Changing a nanobody against a ribonuclease P protein

The starting design was a nanobody of 113 residues, and it had no well-defined position on its target, the protein component of ribonuclease P from a Clostridiales bacterium. All structures and effects on binding described here were computed rather than measured, and they may be mistaken.

Target sequence: MQQQYRIRKNGHFRFVYRRGKHASGKLIRLHYVKARRIQVGFSVSRQVGGAVTRNLVKRRLRESFRHLIPDVKGGHYVFTANPASALASYQELSNQMRALLSRVDALKGAP

Starting nanobody: DVQLVESGGGLVQPGGSLRLSCAASESIFSGKNMAWYRQGPGEQRELVAVIADEGSADYADSVKGRFTISRDNAKNMVYLLMSNLRPEDTAVYYCNRLSGSPWGQGTQVTVSS

Predicted structure:
Amino acid sequence: MQQQYRIRKNGHFRFVYRRGKHASGKLIRLHYVKARRIQVGFSVSRQVGGAVTRNLVKRRLRESFRHLIPDVKGGHYVFTANPASALASYQELSNQMRALLSRVDALKGAP
Amino acid sequence: DVQLVESGGGLVQPGGSLRLSCAASESIFSGKNMAWYRQGPGEQRELVAVIADEGSADYADSVKGRFTISRDNAKNMVYLLMSNLRPEDTAVYYCNRLSGSPWGQGTQVTVSS
Repeated sequence: MQQQYRIRKNGHFRFVYRRGKHASGKLIRLHYVKARRIQVGFSVSRQVGGAVTRNLVKRRLRESFRHLIPDVKGGHYVFTANPASALASYQELSNQMRALLSRVDALKGAP
Repeated sequence: DVQLVESGGGLVQPGGSLRLSCAASESIFSGKNMAWYRQGPGEQRELVAVIADEGSADYADSVKGRFTISRDNAKNMVYLLMSNLRPEDTAVYYCNRLSGSPWGQGTQVTVSS
């Protein structure tokens, strides 16, 4: 994922958590705040597994979102992985990510 | 039915390289995160590297920069390219889906001076 889309500061994460719309699924949770530029952060709890597993899950979240960037509205996105995400296929994770984006009205409007 | 077959191990000098291969059945491999583990003498099995079905990878700190995991989804194969090998890399190496069972026989890697 290109560095220009990454949220890096803890204060920015907390802002999105407090002010955003949110949706939850079995694998991941999403918080979203509308804004002009796309920025995204990924959080993986320690209950997902050890460092190697958590880093894999984080990279998979990044890859899943990277493919959706053309389809999403501007805004700040925070994805949080639940423990089940470590066992999910890429397709399952990508499908849930798209569903959560729809639930918070973050997909570019297609009729 | 054969589930997992690791190969490519052997005896190598410190600083040497080896490429491990893993043939997995479709049911273990397809759509799954795959991993290499290793177990040294008297040690617990430890996770060495993982690769997601789309190709994202991560590594244990002890092998970062020296090992590369890869996969061929068309052939249900996982590979581990090991370079700059050290005596502490001596172990039986196993592949599996992440957090999976059962285990294959593994392949022995011995790094000795």

Residues are numbered sequentially along each chain, not by an antibody scheme. Every mutation was in the nanobody, and each mutant was built from and compared with the running best, initially the starting design.

The first mutant, S56K in CDR2, gave a predicted loss. It replaced a small hydroxyl side chain with a long, positively charged one. Neither version settled on the target, so no contacts explained the difference, and S56 stayed.

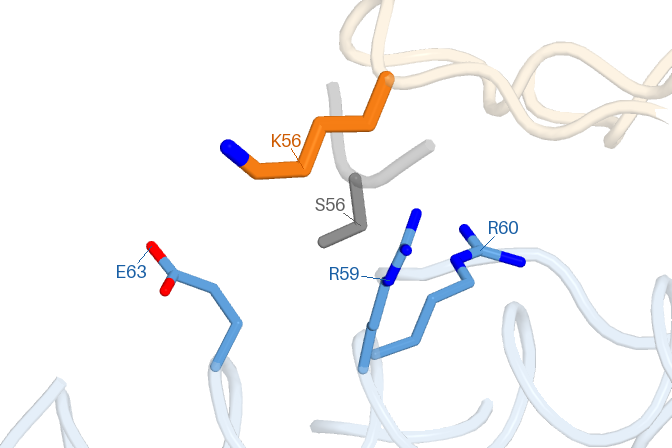
S56K near target R59, R60 and E63, with the old side chain in gray, the new one in orange and target residues in blue. Throughout, dashed lines are the polar contacts of just the one model drawn; the text goes by what most predictions agree on, which may be fewer bonds.

Next door in CDR2, A57K brought a predicted gain. The nanobody now had a defined position, in which the backbone of K57 formed a hydrogen bond to target R59. Alanine has the same backbone groups, so this bond did not explain why lysine helped. The mutant became the running best.

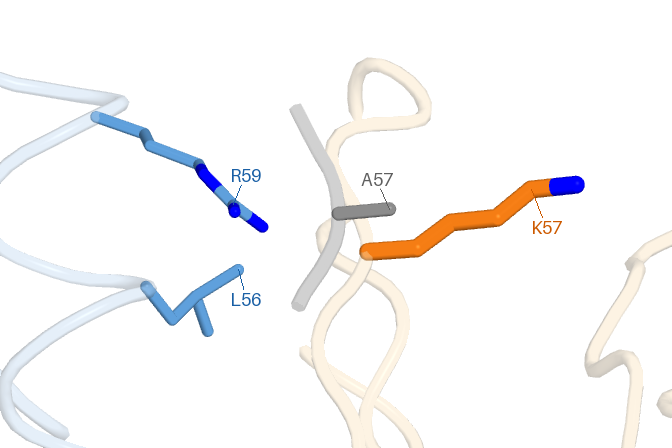
A57K with target L56 and R59.

The predicted effect of D53I, also in CDR2, was negative. D53 had formed a salt bridge with target R60 and a hydrogen bond to the backbone of target Y90. Isoleucine's hydrocarbon side chain can make neither, which probably explained why the mutant had no reliable placement.

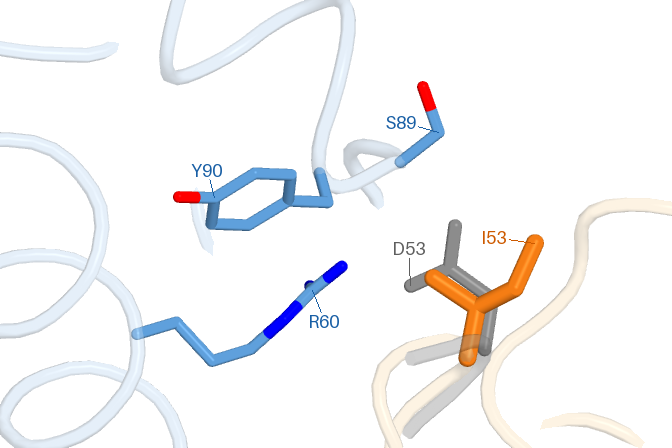
D53I overlaid on the earlier design's pose, with target R60, S89 and Y90.

V50L, in CDR2, produced a large predicted loss. V50 had rested against V52 and L56, hydrophobic residues on a target helix, whereas the mutant found no clear position. Leucine is also hydrophobic but is longer and branches farther from the backbone, so shape may have been the difficulty.

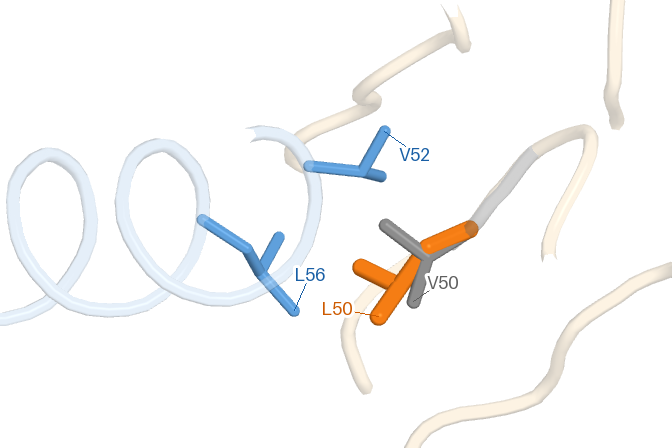
V50L overlaid on the earlier design's pose, with target V52 and L56.

Combining E54D in CDR2 with L98G in CDR3 led to a large predicted loss. E54 had made a salt bridge with target R60 and lain against Y90, while L98 had grazed target T53, L56, A86 and L87. Aspartate keeps the charge with less reach, and glycine removes the side chain altogether. Either could have left the mutant without a defined position, and the pair did not reveal which.

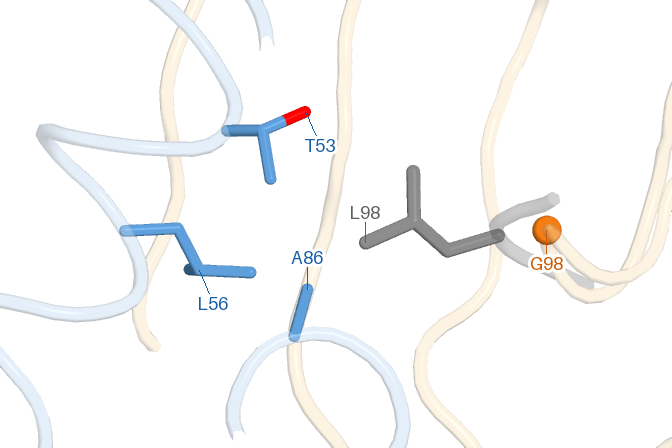
L98G overlaid on the earlier design's pose, with target T53, L56 and A86.

For S56T with D58E, both in CDR2, the predicted effect was strongly positive. Nanobody S56 had only brushed target L56 and R60, but threonine, with its extra methyl group, packed against them. D58 had a salt bridge to target R59 and both hydrogen bonded to and leaned on N55. E58 gave up that hydrogen bond, kept the salt bridge and lay along N55, L56 and R59. Elsewhere, nanobody L98 settled against target A86.

Slightly larger side chains seemed to fill the interface better while preserving the charge pairing, although the credit could not be divided between them. Both mutations joined K57 in the running best.

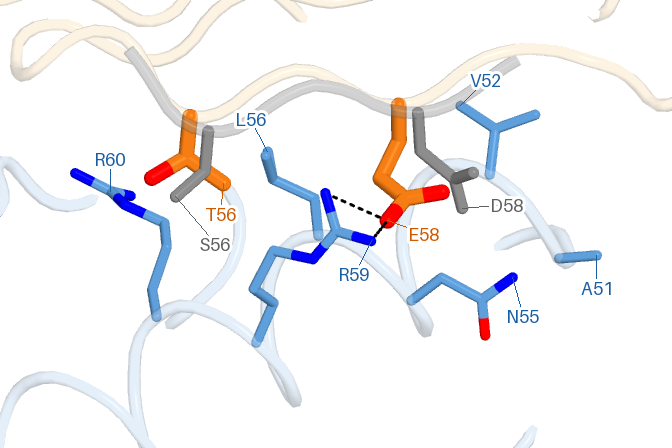
S56T and D58E with target N55, L56, R59 and R60.

In CDR1, N33D caused a large predicted loss. N33 had hydrogen bonded to the backbone of target A86, and the mutant could not be placed with confidence. Aspartate has nearly the same shape as asparagine but is charged and cannot donate a hydrogen bond. A carboxylate facing a backbone carbonyl may have been unfavorable, even on this arginine-rich target.

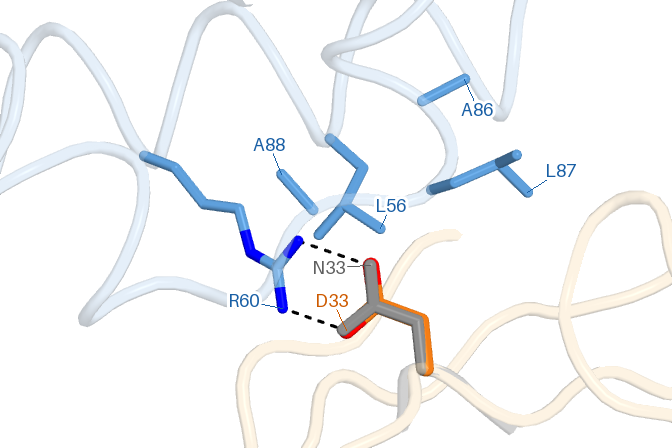
N33D with target R60, A86 and L87.

The CDR2 pair E54I and E58D had a strongly negative predicted effect. E54 had paired with target R60 and packed against R60 and Y90, while E58 had paired with R59 and covered part of the same helix. Isoleucine removed one charge, aspartate pulled the other back, and no dependable arrangement remained. D58 had been workable earlier, which cast suspicion on E54I, but neither mutation was tested alone.

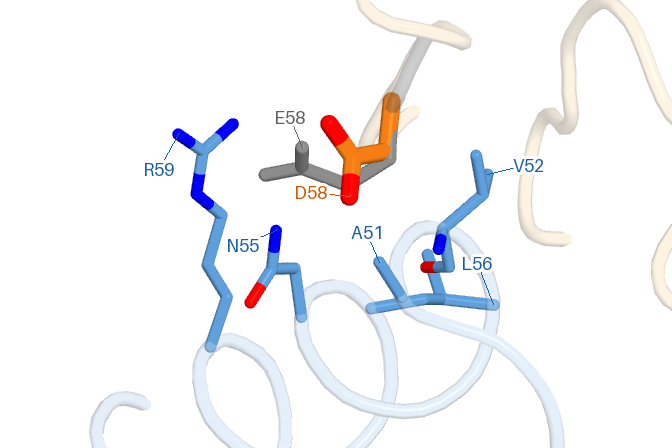
E58D overlaid on the earlier design's pose, with target N55, L56 and R59.

A large predicted loss followed L98K in CDR3. Leucine had sat against target A86, and with lysine the nanobody's position became uncertain. The likely cost was a positive charge in a largely nonpolar spot, where it would shed water without gaining an acidic partner.

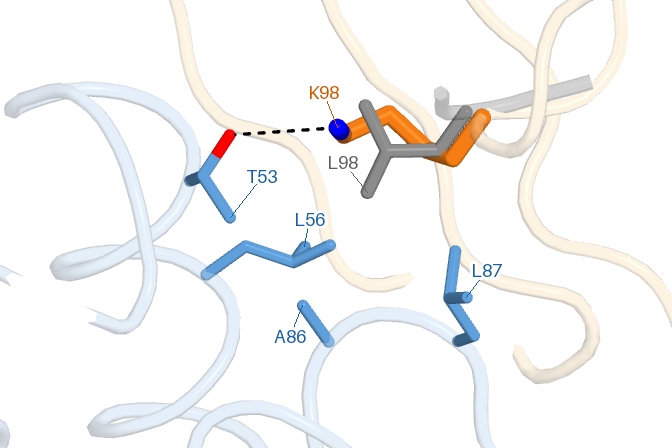
L98K with target T53, L56, A86 and L87.

V50L was tried again, now with T56 and E58 present, and gave a predicted loss. This time the complex remained defined. L50 kept valine's contacts with target V52 and L56 and also reached T53. Nanobody A52 came to rest on target L56 and nanobody L98 on target L87, but the backbone hydrogen bond from K57 to R59 disappeared. The longer side chain may have shifted the interface, and the added packing did not make a better design. V50 stayed.

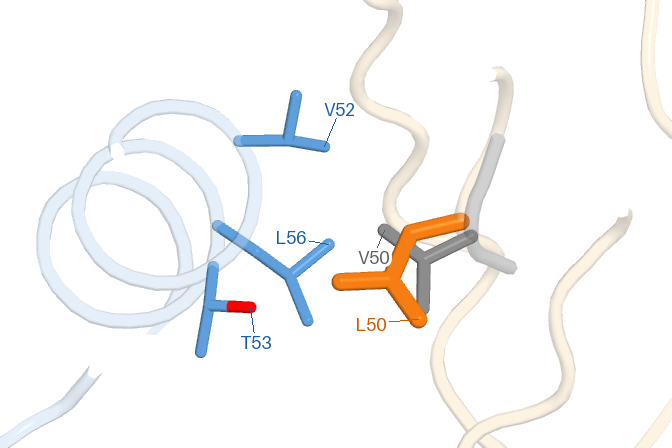
V50L with target V52, T53 and L56.

With N33S in CDR1, the predicted effect was positive. The hydrogen bond from N33 to the backbone of target A86 was lost, and serine made only glancing contact with target L56, R60 and A86. These contacts did not explain the gain, though a small neutral residue may have fitted more easily. The result also suggested that N33D had suffered from its charge more than from the missing bond. S33 was carried into the running best.

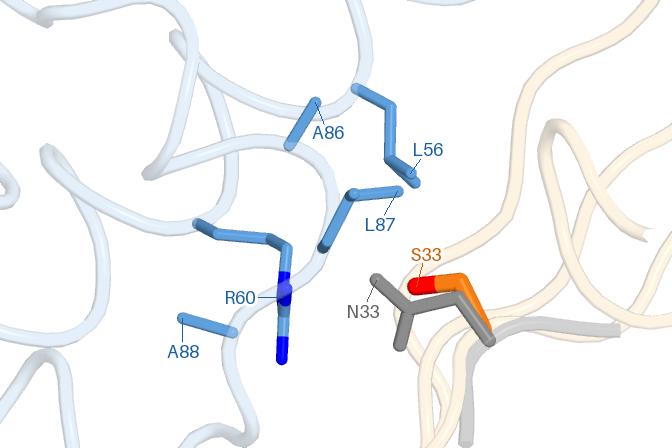
N33S with target L56, R60 and A86.

Together, K57P and E58P in CDR2 gave a large predicted loss. K57 had supplied its backbone hydrogen bond to target R59, and E58 had formed a salt bridge with R59 while packing against N55 and L56. The double mutant had no settled position. Proline restricts the backbone and lacks its amide hydrogen, and at position 58 it also removed the charge, so distortion and lost pairing were both plausible causes.

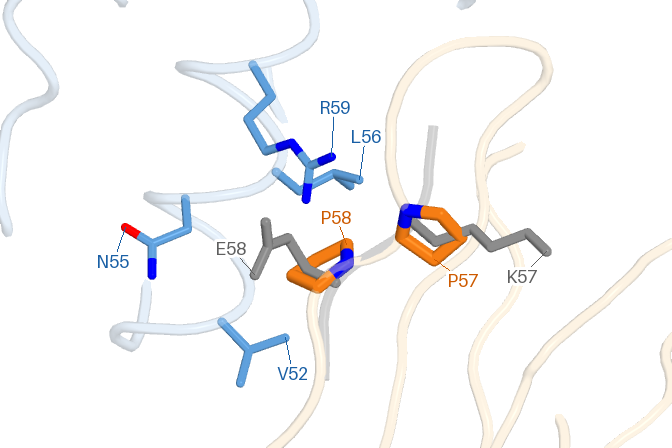
K57P and E58P overlaid on the earlier design's pose, with target N55, L56 and R59.

K57R, in CDR2, was predicted to be roughly neutral. The backbone hydrogen bond to target R59 gave way to light contact with target L56 and R59. Either long, basic side chain apparently served here, and that bond did not seem essential. The running best kept K57.

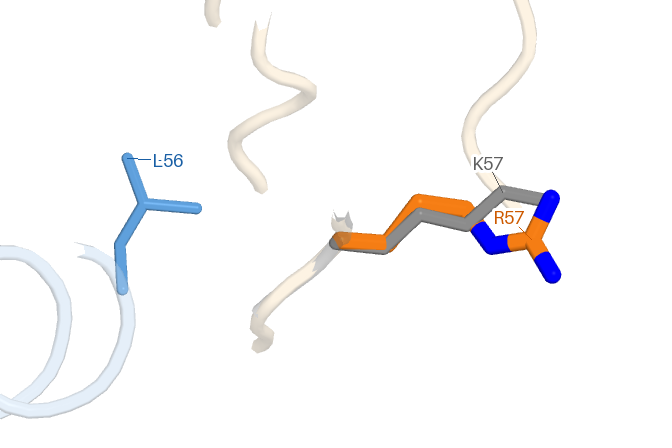
K57R with target L56.

The predicted effect of D53L in CDR2 with S99Y in CDR3 was strongly negative. D53 had paired with target R60, packed against S89 and hydrogen bonded to the backbone of Y90, whereas S99 had scarcely reached target L87. The mutant could not be positioned reliably. Losing the carboxylate was a likely cause, given D53I, but the bulky tyrosine could also have contributed.

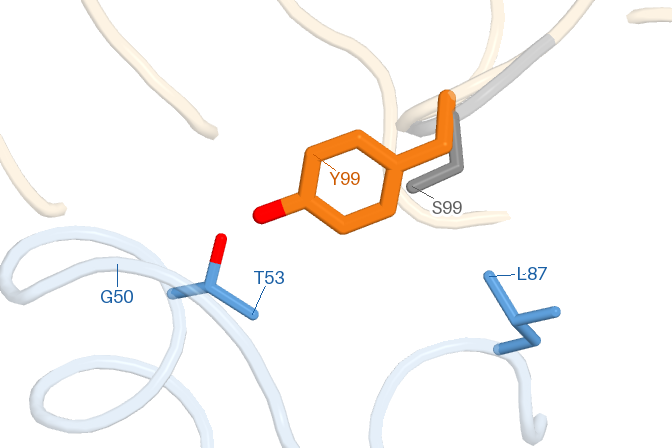
S99Y overlaid on the earlier design's pose, with target G50, T53 and L87.

D53Y on its own resulted in a large predicted loss. Tyrosine kept none of aspartate's interactions with target R60, S89 and Y90 and made no consistent contact of its own. Nanobody E54 also stopped packing against R60, and K57 lost its backbone bond to R59. A large, uncharged ring appeared to disturb the neighboring CDR2 contacts as well.

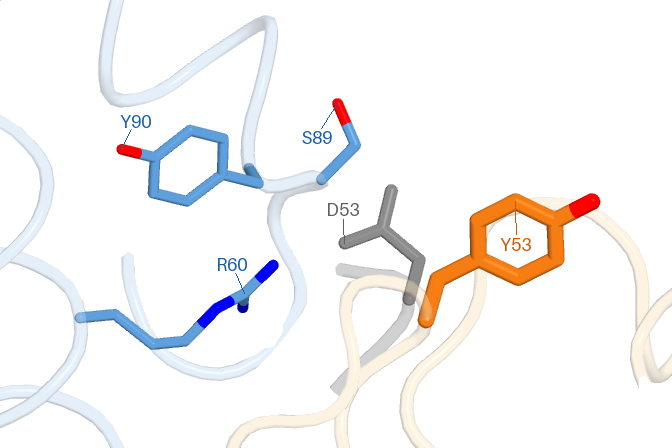
D53Y with target R60, S89 and Y90.

For D53N, the predicted loss was also large. Asparagine only skimmed target R60, S89 and Y90, without the salt bridge or the hydrogen bond, and E54 again lost its packing against R60. Because asparagine preserves aspartate's size and remains polar, this was the clearest sign that position 53 needed the negative charge itself.

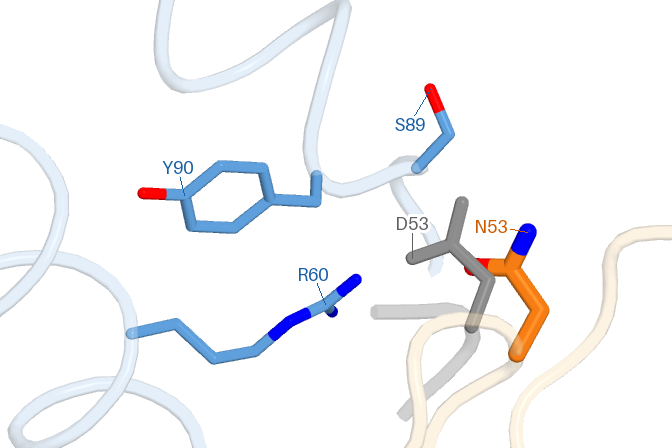
D53N with target R60, S89 and Y90.

The best design overall carried N33S, S56T, A57K and D58E. It showed a large predicted gain over the start and had a confidently modelled interface.

Final nanobody: DVQLVESGGGLVQPGGSLRLSCAASESIFSGKSMAWYRQGPGEQRELVAVIADEGTKEYADSVKGRFTISRDNAKNMVYLLMSNLRPEDTAVYYCNRLSGSPWGQGTQVTVSS

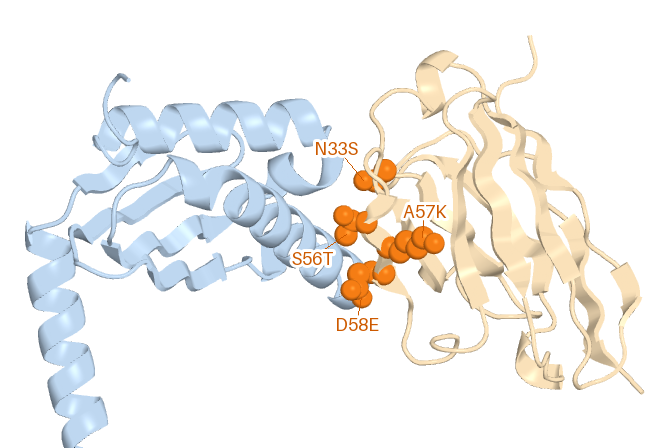
The whole final complex, with the target in pale blue, the nanobody in pale orange and the side chains that differ from the start as orange spheres.

The predictions favored a binder that laid CDR2 along the target helix bearing V52, N55, L56, R59 and R60 and met its arginines with acidic side chains. Nanobody D53 paired with R60 and bonded to the backbone of Y90, and every replacement tried there fared worse. E54 also paired with R60, and E58 with R59. Glutamate appeared to suit both positions, although they were only ever changed alongside another residue.

Around these charges, the favored packing came from modest, uncharged side chains. Nanobody V50 and T56 lay against target L56, with T56 also reaching R59 and R60. Nanobody A52 met target R60, framework L47 covered target V52, and L98 in CDR3 rested on target A86. A small neutral serine was preferred at position 33, and either lysine or arginine suited position 57. The predictions argued against removing the charge at 53, lengthening V50 to leucine, placing an acid at 33 or a lysine at 98, and putting prolines at 57 and 58 together.